# Design review: a minibinder for a deazaflavin-dependent oxidoreductase

The target is a nitroreductase family deazaflavin-dependent oxidoreductase from Actinomycetota.

Target sequence: MSAFDAPYEPSPWEPISEEVARYESSAGTEPSALVGESWMILWTIGARSGSVRKTPLVRIADGAGRYAVIGSQGGAPTNPNWVHNLRANPVARIQDGADLHDLTAREVDGDEKAQWWARGQAIWPDYDTYQASTDRTIPVFVLEPAG

Starting binder sequence: QKFKGKYIKPNDLYAVIKEAFKEAGVPIVTELLRRAMKHILGSYIIDDIGEDFLFNKEEILNRARALIEKLKKEGTEDAKRLIKVVEKIISAVQ

Backbone model:
């Protein structure tokens, strides 16, 4: 009955689909060739397709059941597809190691965004550089239990 | 030239990167591949890209050249090996 029972549509971008497979086969115990050791898999619902989409991301967590995801895309001029997915349907799942967490996405700004951004910057120190290299405001979502 | 025009398909560029390691005689180990991918492709390799997305070749070449300059300053043996890889990437993309 979960939205995440929909079929998985692997990314046609081979590095993404390869990294998802590596994460899932190892339950996150292998380091990412793309992100390093502190990573997780974000699941979203494709805004147009309704399929499950999976994205390896830097693991930003507060240790209290909340996660953040930062749509930096290396400072590219456009947002990553999962930003559009979350804006269209704010249901998310995080795979964190062997655990799956069904969460709700909330786009943040102001001081809350700054706090999560700082937590992310401590893990992945390039985010400030990414924001400086683009005119778009890089979005941040907090993923938290629905209730 | 395998990639004429201003754009290159993402999987073609990924194949170029992997082949560059082979042609340079540099083993594909996690850290060296990560450095090449991160600096040449940016963090969008950790993100889902649409099927019709194309990389701008000039942007890729600019990032590749910037990586070479960074590696020259680093001066380690891994940096020297990665320079060889990135030079192969530039040659294949131009």
């Amino acid at each position: 009955m979960s939205a995440f029972d929909a079929p998985y549509e692997p990314s046609p971008w081979e590095p993404i689909s390869e990294e998802v497979a590596r994460y899932e086969s190892s339950a996150g115990t292998e380091p990412s060739a793309l992100v390093g050791e502190s990573w997780m898999i974000l699941w979203t619902i494709g805004a147009r397709s309704g399929s499950v989409r999976k994205t390896p991301l830097v693991r930003i967590a507060d240790g209290a059941g909340r996660y953040a995801v930062i749509g930096s895309q290396g400072g590219a001029p456009t947002n990553p597809n999962w930003v559009h997915n979350l804006r269209a349907n704010p249901v998310a799942r995080i795979q964190d190691g062997a655990d799956l967490h069904d969460l709700t996405a909330r786009e943040v700004d102001g001081d809350e965004k700054a706090q999560w951004w700082a937590r992310g910057q401590a893990i992945w120190p390039d985010y400030d550089t990414y924001q400086a290299s683009t005119d778009r405001t890089i979005p941040v979502f907090v993923l938290e239990p629905a209730g | 030239q395998k990639f004429k025009g201003k754009y290159i398909k993402p999987n073609d560029l990924y194949a170029v990167i992997k082949e560059a390691f082979k042609e340079a005689g540099v083993p594909i180990v996690t850290e060296l591949l990560r450095r090449a991918m991160k600096h040449i492709l940016g963090s969008y390799i950790i993100d889902d890209i649409g099927e019709d997305f194309l990389f701008n070749k000039e942007e890729i070449l600019n990032r590749a050249r910037a990586l070479i300059e960074k590696l020259k300053k680093e001066g380690t043996e891994d940096a020297k090996r990665l320079i060889k890889v990135v030079e192969k990437i530039i040659s294949a993309v131009q």

All structures and binding changes described here are computed predictions, not laboratory observations.

## 1. I45Y and D47M

Here's the takeaway for I45Y with D47M: predicted binding improves. In the binder's loop, Y45 still lies against target L34 but gives up isoleucine's contact with W13. Where D47 touched target P80, M47 rests on Q73 and A76 and makes a backbone hydrogen bond to W13. A longer, uncharged side chain plausibly suits that patch, though either replacement could explain the gain. Both enter the parent sequence.

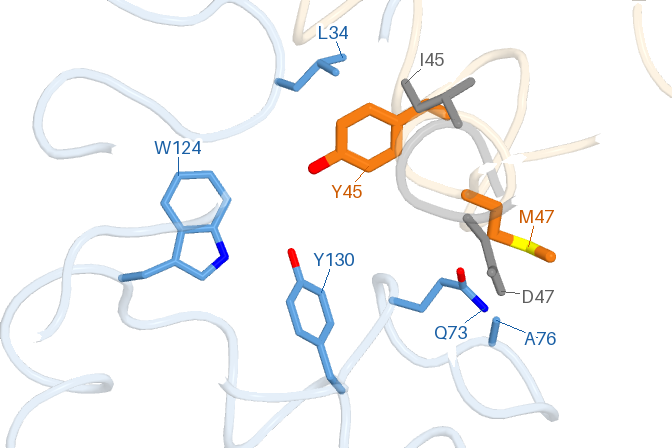
D47M and I45Y near target L34, Q73 and A76, with the old binder laid onto the new pose; old side chains are gray, new ones orange and target residues blue. In every panel, a dashed line is a polar contact in that particular model; the text follows the consensus of the predictions, so the two can differ.

## 2. M47S and I49V

M47S with I49V renders the binder less potent at binding the target in the model. Binder S47 keeps the bond to target W13 and adds one to the Q73 backbone, but no longer reaches A76. V49 meets target W13 as isoleucine did, while binder D48 loses its salt bridge to target R53. The added hydrogen bond apparently cannot offset these losses, and the parent sequence stands.

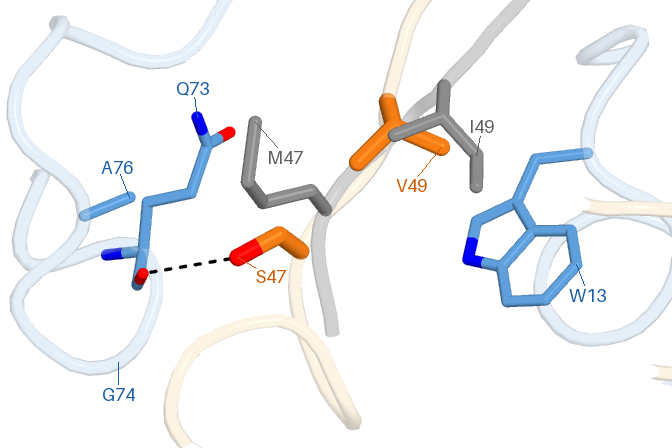
M47S and I49V with target W13, Q73, G74 and A76.

## 3. S43G and Y45S

What S43G with Y45S produces, where the target is concerned, is much weaker predicted binding. S43 sat against target G74 and A76, whereas G43 only grazes G74 and Y130. S45 loses tyrosine's hold on target L34, and binder M47 lets go of target W13 and A76. Removing a ring while adding a flexible glycine may loosen the whole loop. Neither is kept.

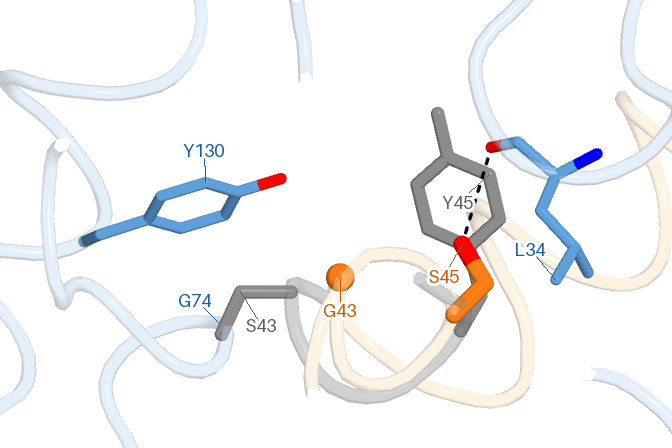
S43G and Y45S near target L34, G74 and Y130, with the old binder laid onto the new pose.

## 4. K38Y and G50A

The takeaway for K38Y with G50A is that modelled binding deteriorates. In the binder's second helix, K38's salt bridge to target D126 becomes a hydrogen bond from tyrosine, probably a poorer match for a negative charge. In the loop, A50 loses glycine's faint contact with target P12 and may share the blame. Both are dropped.

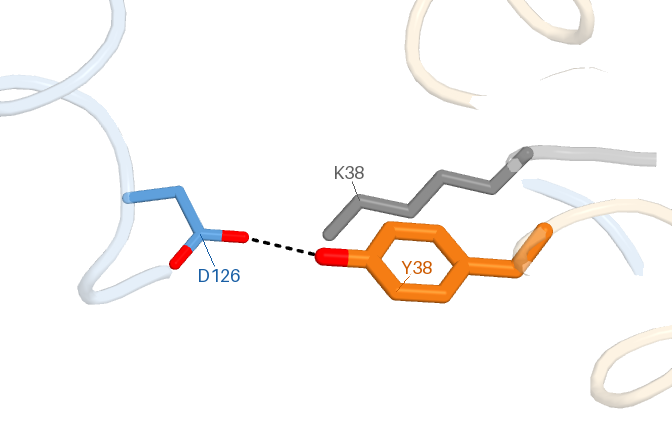
K38Y beside target D126.

## 5. M37W

M37W is predicted to render the binder far less potent at binding the target. This second-helix residue keeps its contacts with target W13 and P15 and adds L34. However, binder M47 loses target W13 and A76, and binder D48 loses its hydrogen bond to target S11. The bulky indole seems to gain local contact at the loop's expense, so methionine stays.

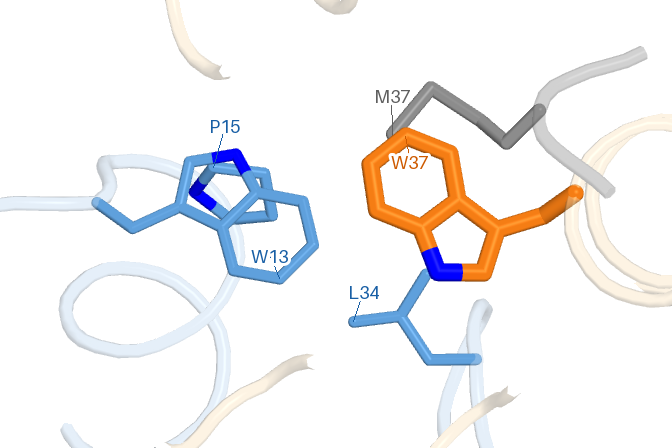
M37W with target W13, P15 and L34.

## 6. L41Y

What L41Y produces is weaker computed binding. Leucine and tyrosine both lean on target W13 from the second helix, and binder N11 even gains contact with that tryptophan. The contacts do not explain the decline. The parent sequence retains leucine.

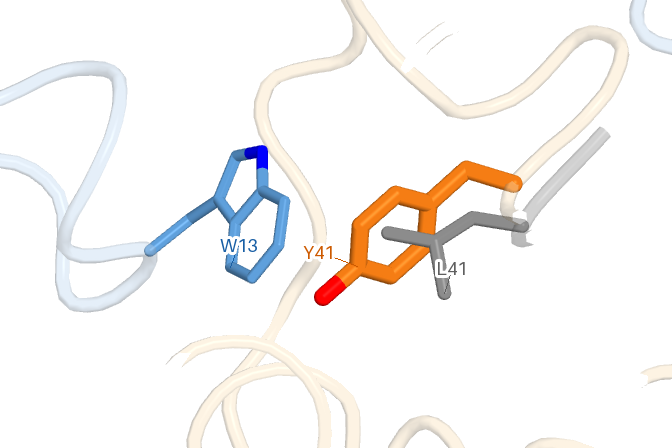
L41Y beside target W13.

## 7. T30A and I46Q

Here's the takeaway for T30A with I46Q: binding is expected to improve. In the loop, I46 only skimmed the target, whereas Q46 hydrogen-bonds to target Y130 and the backbones of L34 and G74. On the second helix, A30 keeps target P31 and A33 but loses S32. An amide satisfying exposed polar groups is the likelier explanation, although neither replacement is tested alone. Both join the parent sequence.

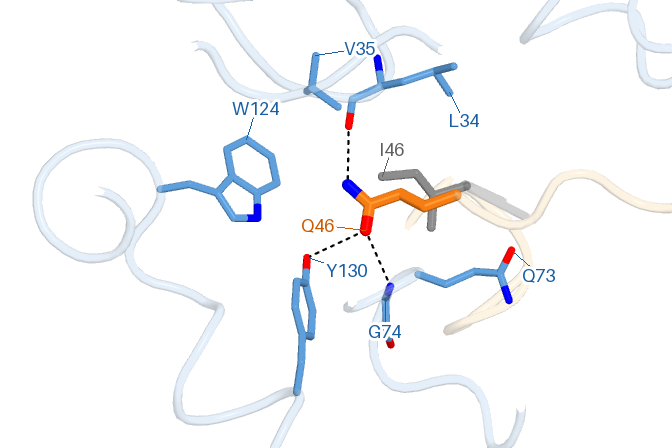
I46Q among target L34, V35, Q73, G74, W124 and Y130.

## 8. Y14L and Y45F

Y14L with Y45F renders the binder far less potent in the prediction, which finds no reliable bound arrangement. In the parent sequence, Y14 on the first helix covers target W13, E14, P15 and E18 and hydrogen-bonds to E18, while binder Y45 now bonds to target Y130. Neither new side chain can make such bonds, and leucine also lacks the broad ring, which may explain the collapse. Both tyrosines stay.

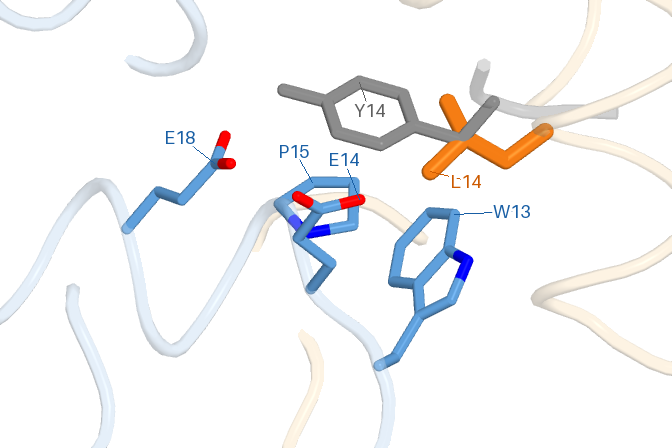
Y14L with target W13, E14, P15 and E18.

## 9. K18R and I49L

What K18R with I49L produces is essentially unaltered predicted binding. The salt bridge from binder position 18, on the first helix, moves from target E18 to E14, and L49 takes over isoleucine's contact with target W13. Preserving charge and hydrophobic bulk apparently preserves their roles. The parent sequence is unchanged.

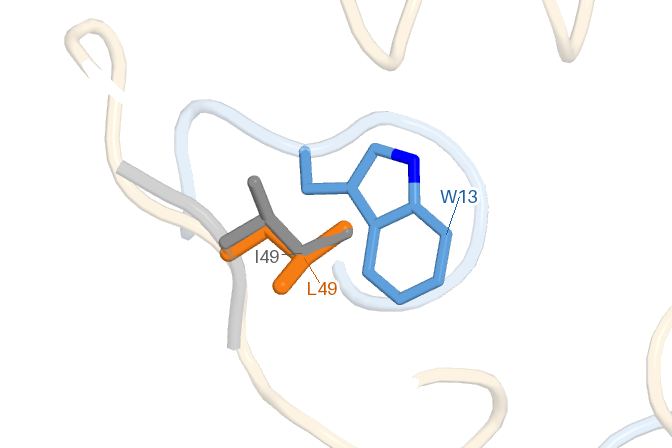
I49L beside target W13.

## 10. L33Y and R34L

For L33Y with R34L, the takeaway is that computed binding deteriorates sharply. Both second-helix positions still touch target A33, and the new leucine also reaches target L34, but arginine's hydrogen bond to the target S32 backbone disappears. Binder Q46 also loses its bond to target Y130. Extra hydrophobic contact seems a poor exchange for these polar links, and the pair is discarded.

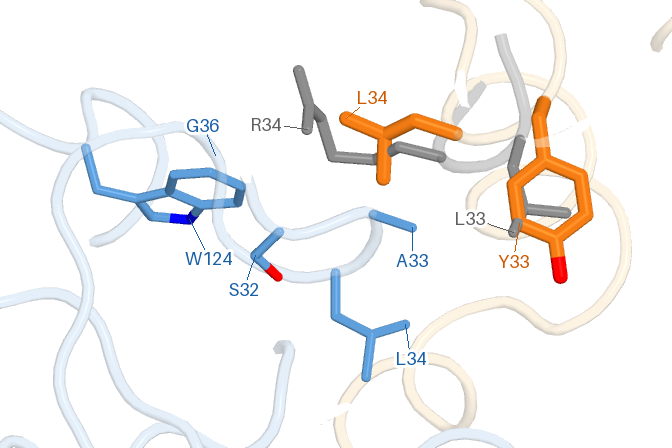
L33Y and R34L near target S32, A33 and L34.

## 11. Y14K and M47S

Y14K with M47S leaves the binder much less potent in the model, with no dependable placement on the target. Lysine might complement target E14 and E18, but it lacks the flat ring that Y14 lays across W13 and P15. Serine shortens the side chain that reached target A76. Both losses may contribute, and neither replacement is kept.

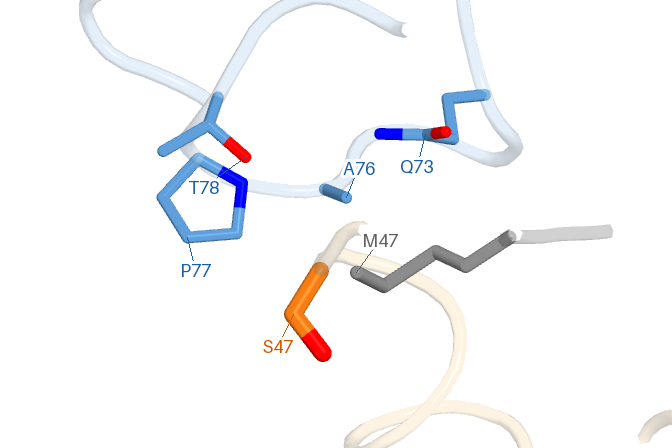
M47S near target Q73, A76, P77 and T78, with the variant laid onto the earlier design's pose.

## 12. Y14L and M37F

What Y14L with M37F produces is far weaker predicted binding, again without a trustworthy bound structure. It removes the tyrosine that bonds to target E18 and puts a rigid ring where M37 met target P15. Every variant lacking Y14 fails this way, suggesting an anchoring role, though each carries a second replacement. The parent sequence stands.

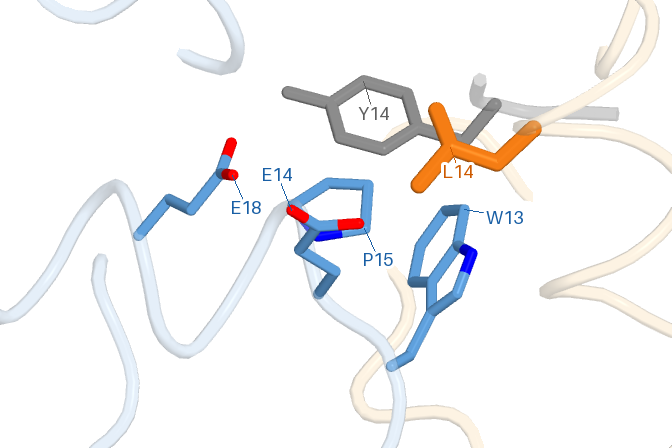
Y14L shown against target W13, E14, P15 and E18.

## 13. S43P

Here's the takeaway for S43P: modelled binding improves. Serine by now only brushes target Q73 through A76, and proline makes no lasting contact. Nearby, however, binder Y45 gains hydrogen bonds to the backbones of target A33 and L34. Proline restricts backbone motion and may hold the loop in a favorable shape. Although binder A30 loses target A33 and D48 loses its salt bridge to target R53, S43P enters the parent sequence.

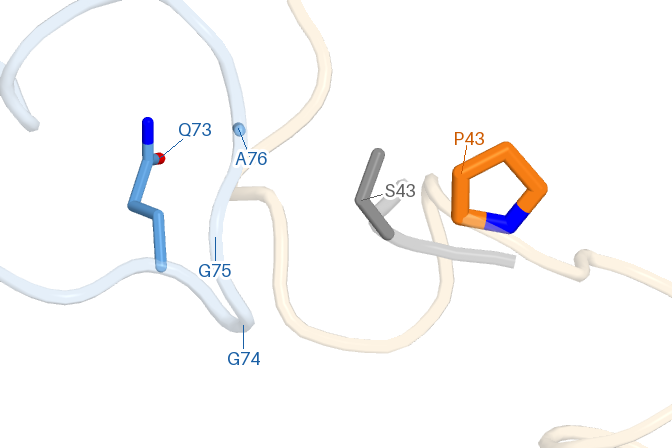
S43P with target Q73, G74, G75 and A76.

## 14. Q46E and M47E

Q46E with M47E is expected to render the binder far less potent at binding the target. E46 loses glutamine's hydrogen bonds to target Y130 and the L34 backbone, plausibly because a carboxylate lacks the amide's donor hydrogens. E47 retains target W13 and Q73 but loses A76. Binder D48 regains target R53 without rescuing the variant, which is set aside.

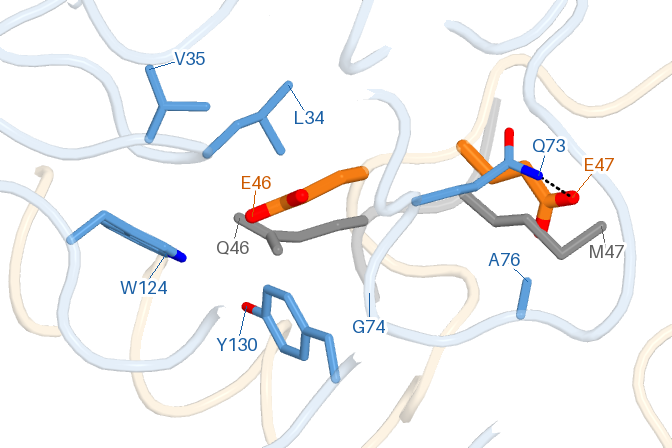
Q46E and M47E near target L34, Q73, A76 and Y130.

## 15. L33V and R34N

What L33V with R34N produces at the target is much weaker computed binding. Both shorter side chains still meet target A33, but N34 lacks arginine's bond to the target S32 backbone, and binder L41 comes off target W13. As in variant 10, arginine's long polar reach may matter, though position 33 changes both times. Neither replacement is kept.

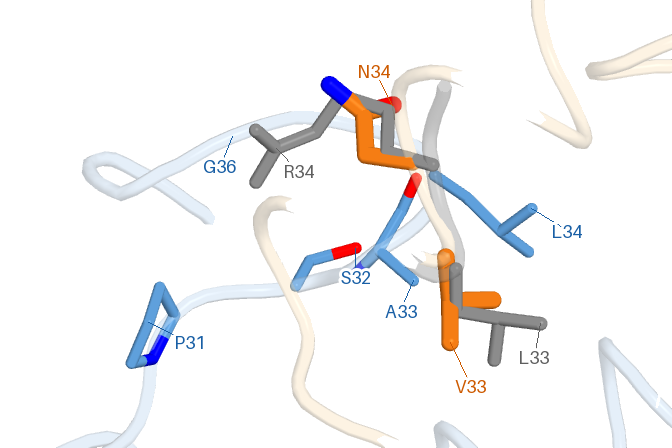
L33V and R34N near target P31, S32, A33 and L34.

## 16. Q46T and M47D

The takeaway for Q46T with M47D is that predicted binding deteriorates greatly. The binder shifts on the target, and T46, probably too short, loses the bonds to target L34 and Y130. D47 keeps target Q73 but loses W13 and A76. Again, the returning salt bridge between binder D48 and target R53 does not compensate, and the parent sequence stands.

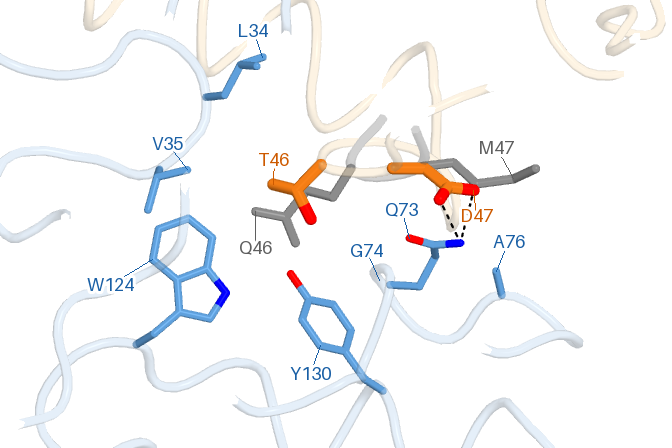
Q46T and M47D near target L34, Q73, A76 and Y130.

## 17. K18I and M47A

K18I with M47A renders the binder far less potent, according to the model. Uncharged I18 cannot form lysine's salt bridge to target E18, and A47 keeps target W13 and Q73 but falls short of A76. Binder Y44 picks up target A76 and P77, apparently too little to replace the lost charge and reach. Both replacements are rejected.

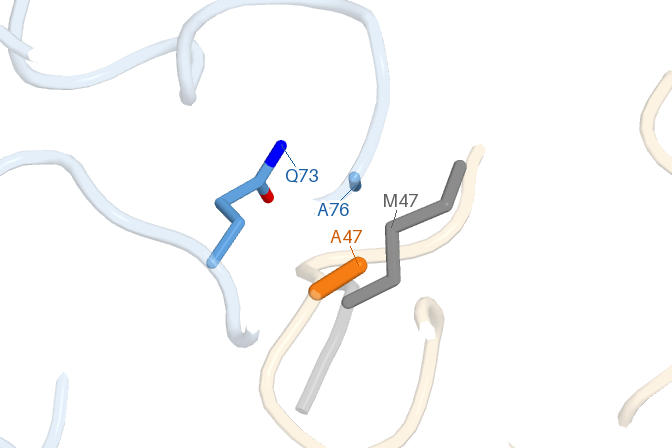
M47A with target Q73 and A76.

## The resulting design

Variant 13 is the best overall. It carries T30A, S43P, I45Y, I46Q and D47M, has a confidently modelled interface, and is predicted to bind far better than the starting design.

Final binder sequence: QKFKGKYIKPNDLYAVIKEAFKEAGVPIVAELLRRAMKHILGPYYQMDIGEDFLFNKEEILNRARALIEKLKKEGTEDAKRLIKVVEKIISAVQ

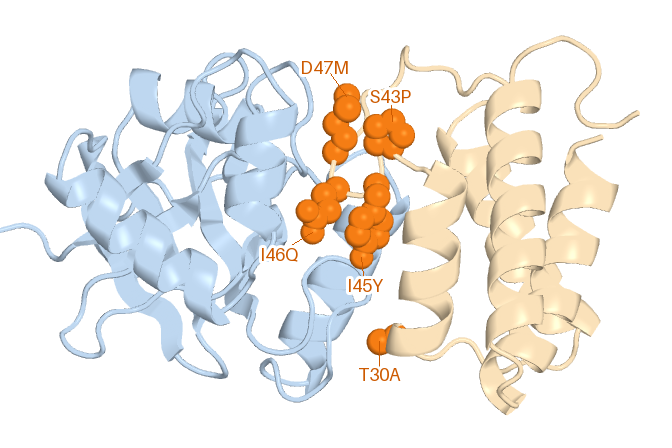
The whole final complex, with the target pale blue, the binder pale orange and side chains that differ from the start as orange spheres.

## What this target wants from a binder

The predictions favor surrounding target W13 with hydrophobic side chains, here binder P10, Y14, L41 and I49. On the first helix, they favor tyrosine at 14 and a positive charge at 18 facing the target's glutamates, with N11 bonding to the target backbone. On the second helix, they favor keeping L33 and R34 beside target S32 and A33, with flexible methionine at 37 and leucine at 41.

In the binder's loop, the preferred combination is proline at 43 for shape, tyrosine at 45 and glutamine at 46 for hydrogen bonds to the target backbone, and long, neutral methionine at 47 to reach target A76. Of these gains, only proline's is shown in isolation.

The predictions argue against replacing Y14, placing aromatic rings at 37 or 41, or using short or acidic side chains at 46 and 47. They also suggest judging each new contact by what it disturbs elsewhere, especially in the loop.